Sequence variants of a minibinder against an HxlR-type helix-turn-helix protein

The binder covers a mostly helical surface on a bacterial HTH hxlR-type domain-containing protein. On one side, a helix with exposed leucines and charged residues leads into a short loop and another helix. On the other lies a long helix lined with acidic side chains, followed by a loop that carries a further aspartate.

The target sequence is: MSEPYDKGDTFCPSYHHAVEMIGKRWSGVILRELLLGASRYSQLRSAIPSLTDKMLAARLQELEAEGMVTRTVVDSVPVRVEYALTDKGRDLEATITVLSEWADRWYPDGPDRPV

The starting binder, a helical protein of 94 residues, is: GDYSELVERFLEIVLPYAVKSPLPAGLFIRRFNHQLRFRYGVPRAEAVRESTALHESLFRLAVEEARRRPDGPELIAALREQRERTAEFLRRLQ

The predicted pose of the binder on its target:
Amino acid sequence: MSEPYDKGDTFCPSYHHAVEMIGKRWSGVILRELLLGASRYSQLRSAIPSLTDKMLAARLQELEAEGMVTRTVVDSVPVRVEYALTDKGRDLEATITVLSEWADRWYPDGPDRPV
Amino acid sequence: GDYSELVERFLEIVLPYAVKSPLPAGLFIRRFNHQLRFRYGVPRAEAVRESTALHESLFRLAVEEARRRPDGPELIAALREQRERTAEFLRRLQ
Repeated sequence: MSEPYDKGDTFCPSYHHAVEMIGKRWSGVILRELLLGASRYSQLRSAIPSLTDKMLAARLQELEAEGMVTRTVVDSVPVRVEYALTDKGRDLEATITVLSEWADRWYPDGPDRPV
Repeated sequence: GDYSELVERFLEIVLPYAVKSPLPAGLFIRRFNHQLRFRYGVPRAEAVRESTALHESLFRLAVEEARRRPDGPELIAALREQRERTAEFLRRLQ
């Protein structure tokens, strides 16, 4: 009897990509803050205490490249940059909500070990 | 403690989203509770009371707005499901 599956038959590249994208350090938290109304770099920076400027800039560039976030330069004095979720990015609303609910159920007081 | 400013800012952000989708409303209540407990050190029982009151106010306002919309019945059904999941979080936290 042949095996029911060949090696790699159950691997889903689309699911893998999604998990790797939102699973990068701080990416999911940045997306959640944007879902909750953040639009300025400073708002994102201050919402996540251990996030460095280098890391935030990198995550935002990656999310922009993925089509999840748009970056708009607003012509004001001084010049202002605003971030917004695209339709693709906002489509993660239900996913992030369910993940947050799961985290609250299993880690109601935060993780047992420091992060 | 006096949480009036925090609540006002919270409602300003939440109301536009609550009439579009009830799922962000649940996220807002959870974040509010987390801020009270982890950032401001508010005792668990007090944080649950404040979160419950805010949640009930938001749900009532969101249902009122949803009734004015053509897709109101679908929105209200989703709001009730979200309300139950958030209420369970608060009950388990007590």

Helix 2 of the binder supplies most of the starting interface, reaching from target L36 and E93 to target D104 and D109, while helices 1, 3 and 4 add contacts around it. Every structure and effect described here comes from a predictive model, and none has been measured. Each round is compared with the parent, meaning the best design so far, and mutations always refer to the binder.

1. V14R replaces a valine in helix 1 that makes no consistent contact with the target. Predicted affinity for the V14R variant goes up, and it becomes the parent. The arginine forms a salt bridge with target E33 and a hydrogen bond to the backbone of target L36, although binder L23 loses contact with target A94. The likely explanation is reach combined with charge: arginine spans a gap that valine cannot, and brings hydrogen-bond donors to an acidic part of the surface.

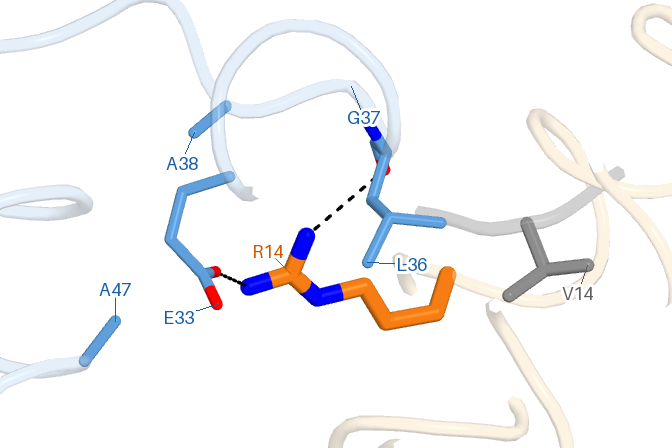
V14R near target E33, L36 and G37, with the old binder laid onto the new pose, the old side chain in gray, the new one in orange and target residues in blue. Each close-up shows one of several predicted models, with close polar atoms joined by dashes; the text follows the consensus of the predictions, so the two can differ.

2. Y17A removes a helix 1 ring that rests against target L36 and G37. With Y17A, this binder is predicted to grip the target about the same, so the parent is kept. The alanine has no steady partner, binder R14 now leans on target L36, and binder R31 loses its close packing with target E33. The tyrosine seems dispensable, perhaps because R14 covers some of the same surface.

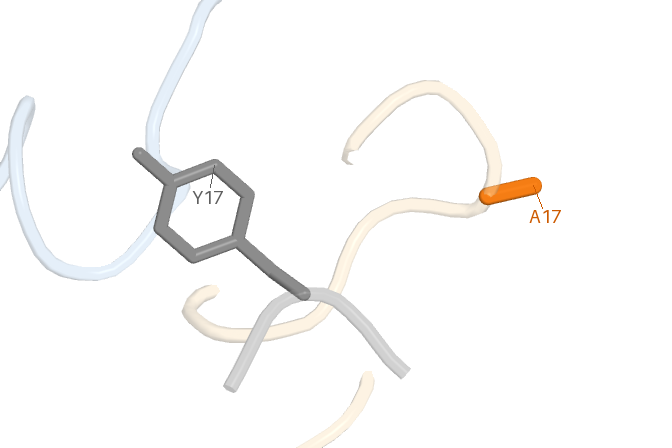
Y17A, with the old binder laid onto the new pose and no target residue near enough to draw.

3. F89D/R92W alters helix 4, where F89 lies against target D104 and R92 sits near the like charge of target R105. According to the structural model, the pair greatly decreases binding to the target and is discarded. The model cannot place this variant reliably, so its contacts are unknown. An aspartate beside target D104 could well be repelled, but the bulky tryptophan may also contribute.

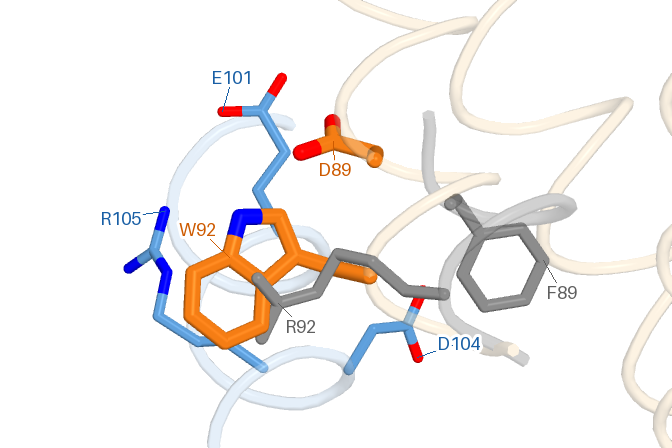
F89D/R92W beside target E101, D104 and R105.

4. R31L/R85M/R92Q exchanges three arginines for neutral residues. In the parent, R31 of helix 2 pairs with target E33 and touches target L36, R85 of helix 4 pairs with target E101, and R92 lies near target R105. Predicted affinity for this variant goes down sharply, and the parent stands. No dependable bound arrangement emerges. Giving up two salt bridges to an acidic surface is a plausible cause, though the three mutations cannot be weighed separately.

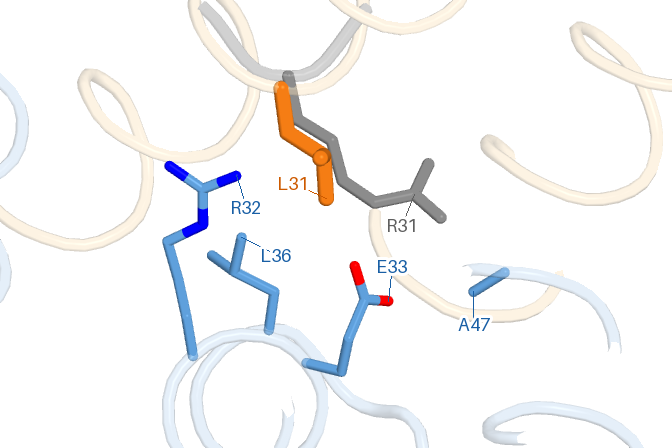
R31L with target R32, E33, L36 and A47.

5. R37M changes a helix 2 arginine that forms a salt bridge with target D109 and a hydrogen bond to the backbone of target P108. With R37M, the binder is expected to grip the target worse, and the mutation is dropped. The modelled complex is too uncertain to show new contacts. Methionine is long and flexible but has neither the charge nor the donors of arginine, which suggests that the polar tip is what matters at this target loop.

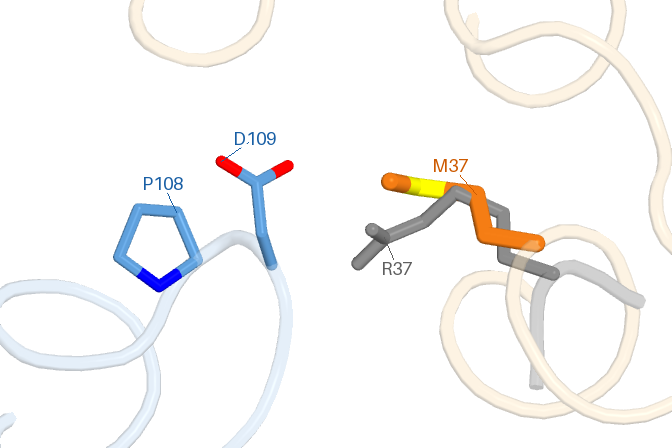
R37M next to target P108 and D109.

6. L27A/R44K/R85A spans helices 2, 3 and 4. Binder L27 touches target T97, R44 pairs with target D109, and R85 lies along target E101 in a salt bridge. According to the structural model, the combination strongly decreases binding, so it is not carried forward. The binder's position on the target is again unresolved. The two alanines remove a nonpolar contact and a charge pair, probably a greater disturbance than the lysine, which keeps its charge.

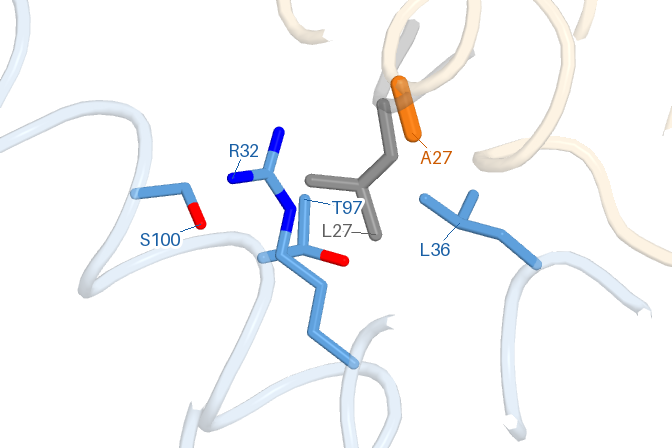
L27A among target R32, L36, T97 and S100.

7. Y17A/F28A/R31W changes three residues that all touch target L36. Binder Y17 also meets target G37, and R31 makes its salt bridge with target E33. Predicted affinity for the triple variant goes up by a wide margin, and it becomes the parent. W31 and A17 both contact target L36, while A28 only grazes it. Binder I13, R14 and L23 gain packing against target Q43, L36 and A94, respectively. Tryptophan offers the leucine a broad nonpolar face, and removing two other rings may let the helices settle closer. Y17A alone made little difference in round 2, but the shares of F28A and R31W remain unknown.

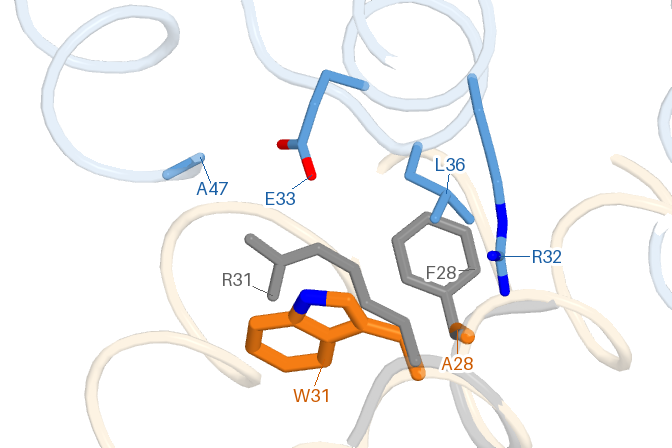
R31W and F28A with target R32, E33, L36 and A47.

8. W31E/R44K replaces the tryptophan on target L36 and the arginine paired with target D109. With W31E/R44K, the modelled grip on the target is worse, and the parent is retained. E31 still touches target L36 but sits close to the negative charge of target E33, whereas K44 preserves the salt bridge. Binder F38 picks up target G110, and binder R39 reaches target S46 and P49. Charge repulsion and a smaller nonpolar surface at position 31 are the likelier causes, although R44K is not tested alone.

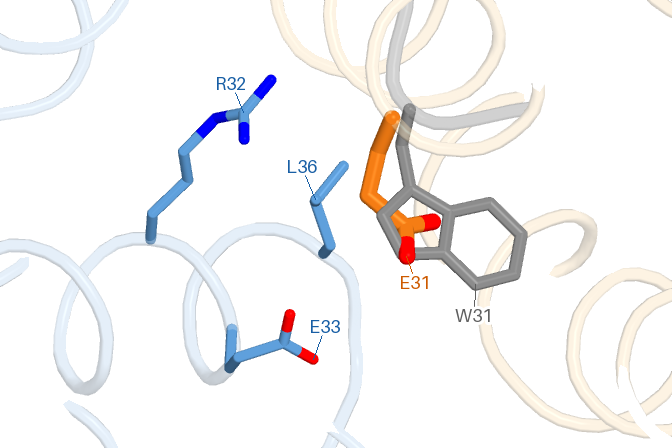
W31E beside target R32, E33 and L36.

9. L27D/W31K puts charges at two helix 2 positions that rest on target L36. According to the structural model, this decreases binding substantially, and neither mutation is kept. D27 forms a salt bridge with target R32 and a hydrogen bond with target S100 while still touching the leucine. K31 pairs with target E33 but lies near the positive target R32, and binder A17 loses its contact. The new polar interactions probably fail to repay the cost of stripping water from charged groups and losing nonpolar cover over target L36.

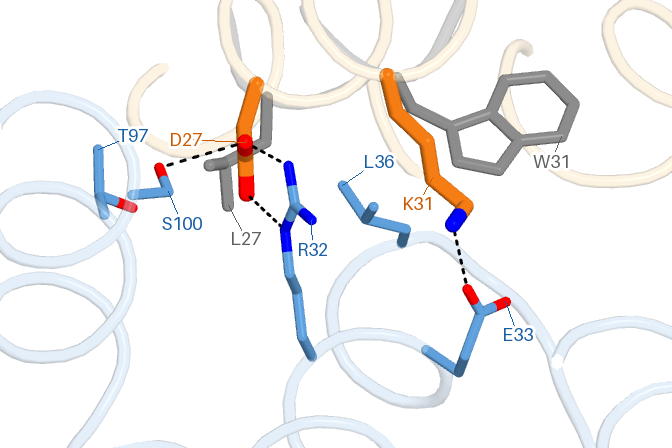
L27D/W31K among target R32, E33, L36, T97 and S100.

10. S21N/R85A changes a loop serine that, in this parent, only brushes target E93, along with the arginine paired with target E101. Predicted affinity for the S21N/R85A variant falls steeply, leaving the parent in place. N21 makes marginal contact with target R90, and A85 hardly reaches target E101. Binder L23 leaves target T97, while binder W31 gains a hydrogen bond to target E33 and F38 meets target G110. The missing salt bridge is the most evident explanation, but the loop mutation may share responsibility.

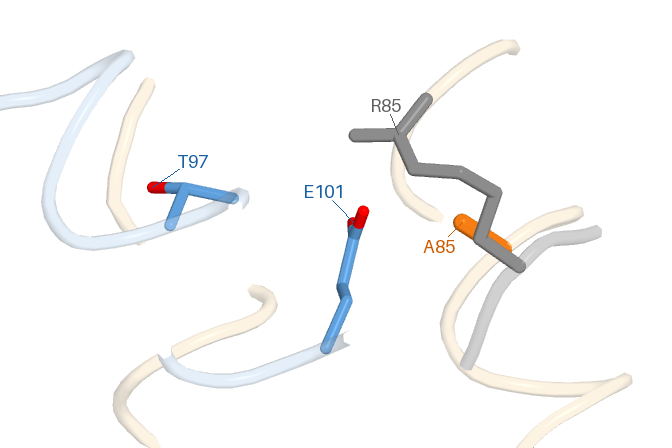
R85A near target T97 and E101.

11. R30K/H34K/F89M alters three residues around target D104. R30 forms a salt bridge to it and also touches target E101, H34 hydrogen-bonds to it, and F89 lies against it. With these mutations, the binder is predicted to grip far worse, and they are set aside. Both lysines form salt bridges with target D104, and K30 adds one with target E101. However, K34 approaches the like charge of target R32, M89 has no stable contact, and binder A17, R37 and R85 each lose an interaction. This site appears to depend on shape and hydrogen-bond geometry as well as charge.

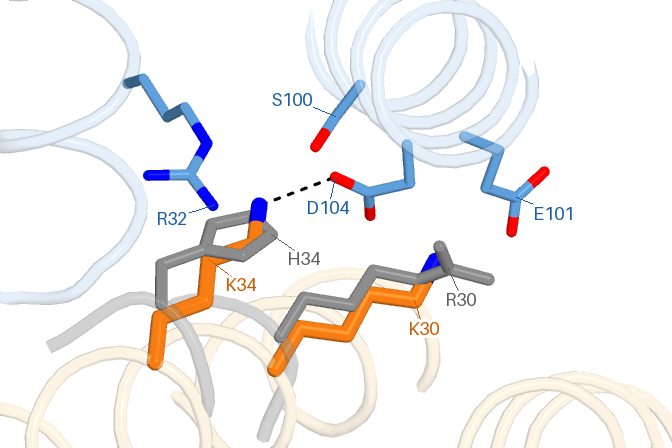
R30K and H34K with target R32, S100, E101 and D104.

12. R14M/L23V replaces the arginine that engages target E33 and L36, and shortens a helix 2 leucine lying across target E93, A94 and T97. According to the structural model, the pair decreases binding severely, so the parent stays. M14 touches target L36 without the salt bridge or backbone hydrogen bond, and V23 no longer reaches target A94. Binder R9 takes up target E33 and Q43, and W31 also bonds to that glutamate, but A17 loses its contact and R37 its salt bridge. Round 1 suggests that losing R14 explains at least part of the drop.

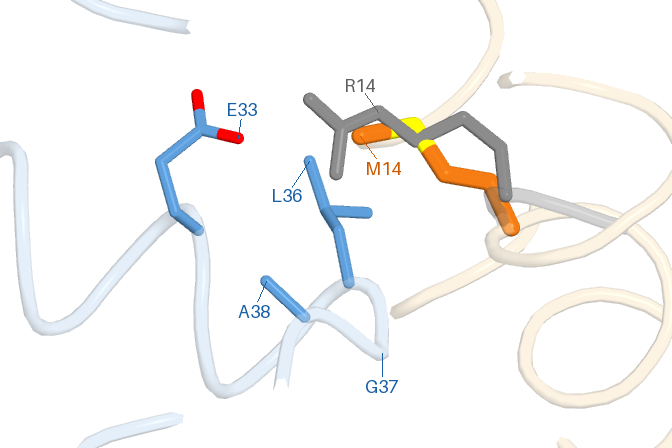
R14M beside target E33, L36, G37 and A38.

13. P24V/L93Q changes a proline early in helix 2 that touches target E93, and a helix 4 leucine that just skims target P108. Predicted affinity for the P24V/L93Q variant goes up, making it the parent. V24 keeps the contact with target E93 and adds target L36, while binder Q93 remains peripheral. Binder A17, L23 and R85 lose packing against target L36, T97 and E101, respectively, though the R85 salt bridge survives. Extra nonpolar contact from the valine is a reasonable explanation, but the glutamine's part is not separated from it.

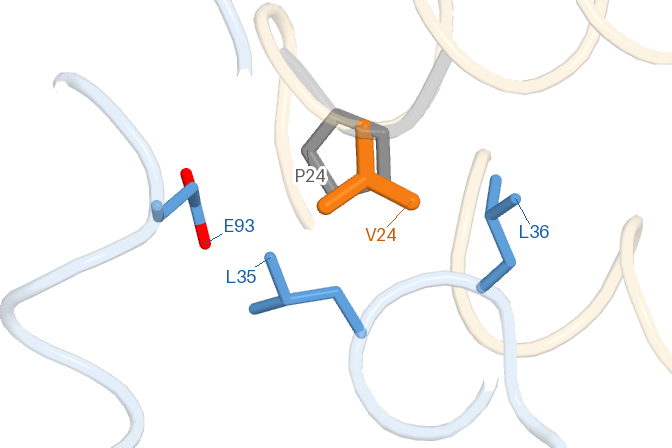
P24V with target L35, L36 and E93.

14. V24K/R85N replaces that valine, which contacts target L36 and E93, and the arginine paired with target E101. With V24K/R85N, the computed grip is much worse, and the parent is unchanged. K24 lies against target L35 and E93 but leaves L36, and N85 offers target E101 a hydrogen bond in place of a salt bridge. Either change could be costly, and the result fits the earlier losses in variants lacking R85.

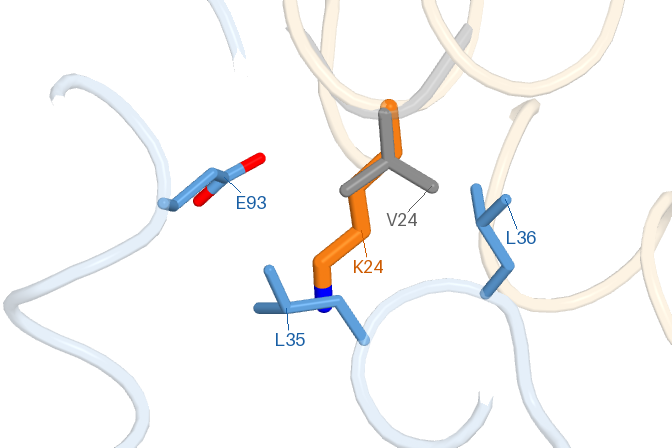
V24K with target L35, L36 and E93.

15. R9M changes a helix 1 arginine in only glancing contact with target Q43, S46 and A47. According to the structural model, R9M leaves binding essentially unaffected, and it is not adopted. The methionine finds no lasting partner. Unlike binder R37, this arginine has no salt bridge to the target in the parent, so there is probably little to lose.

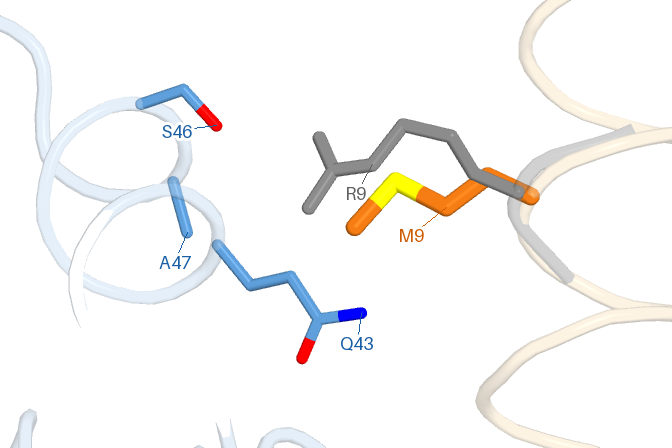
R9M near target Q43, S46 and A47.

16. L27D/R37M replaces a leucine now loosely surrounded by target R32, L36, I96, T97 and S100, and the arginine that holds target P108 and D109. Predicted affinity for this variant goes down a long way, and the parent is kept. D27 again pairs with target R32, touches L36 and hydrogen-bonds to S100, while M37 lets go of the target loop. Binder L23 and R30 gain contacts with target T97 and S100, respectively. R37M was already unfavorable alone in an earlier parent, and the larger drop here hints that a partly buried aspartate adds its own penalty.

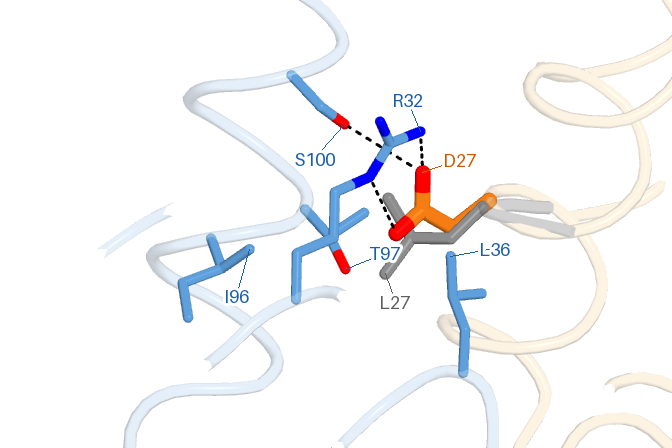
L27D among target R32, L36, I96, T97 and S100.

The best design overall is the variant from round 13, which carries V14R/Y17A/P24V/F28A/R31W/L93Q. Its interface is modelled with confidence, and its predicted binding is far better than that of the start.

Its sequence is: GDYSELVERFLEIRLPAAVKSPLVAGLAIRWFNHQLRFRYGVPRAEAVRESTALHESLFRLAVEEARRRPDGPELIAALREQRERTAEFLRRQQ

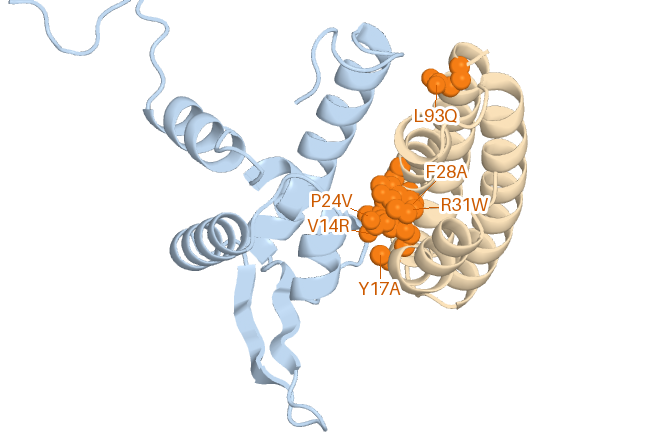
The whole final complex, with the target in pale blue, the binder in pale orange and side chains that differ from the start as orange spheres.

The predictions favor a binder that covers target L36 with nonpolar side chains and meets the surrounding acidic residues with arginines. In the best design, binder W31 and V24 cover the leucine, alanines suffice at positions 17 and 28, and L27 stays uncharged nearby. Binder S21 and L23 engage target E93. The clearest evidence for arginine comes from single mutations at binder position 14, facing target E33, and position 37, facing target P108 and D109. Binder R85, opposite target E101, also looks important, since every variant lacking it fares far worse, although it is never changed alone. Around target D104, the model prefers binder R30, H34 and F89 as a group, while binder F38 and R44 complete the contact with target D109.

The predictions argue against charged residues at binder positions 24 and 27, exchanging W31 for a charge, placing an acid beside target D104, and neutralizing the arginines that form salt bridges. Most of these warnings rest on combined mutations. They also show that a new salt bridge is no guarantee of better predicted binding, particularly when it comes at the expense of nonpolar contact with target L36.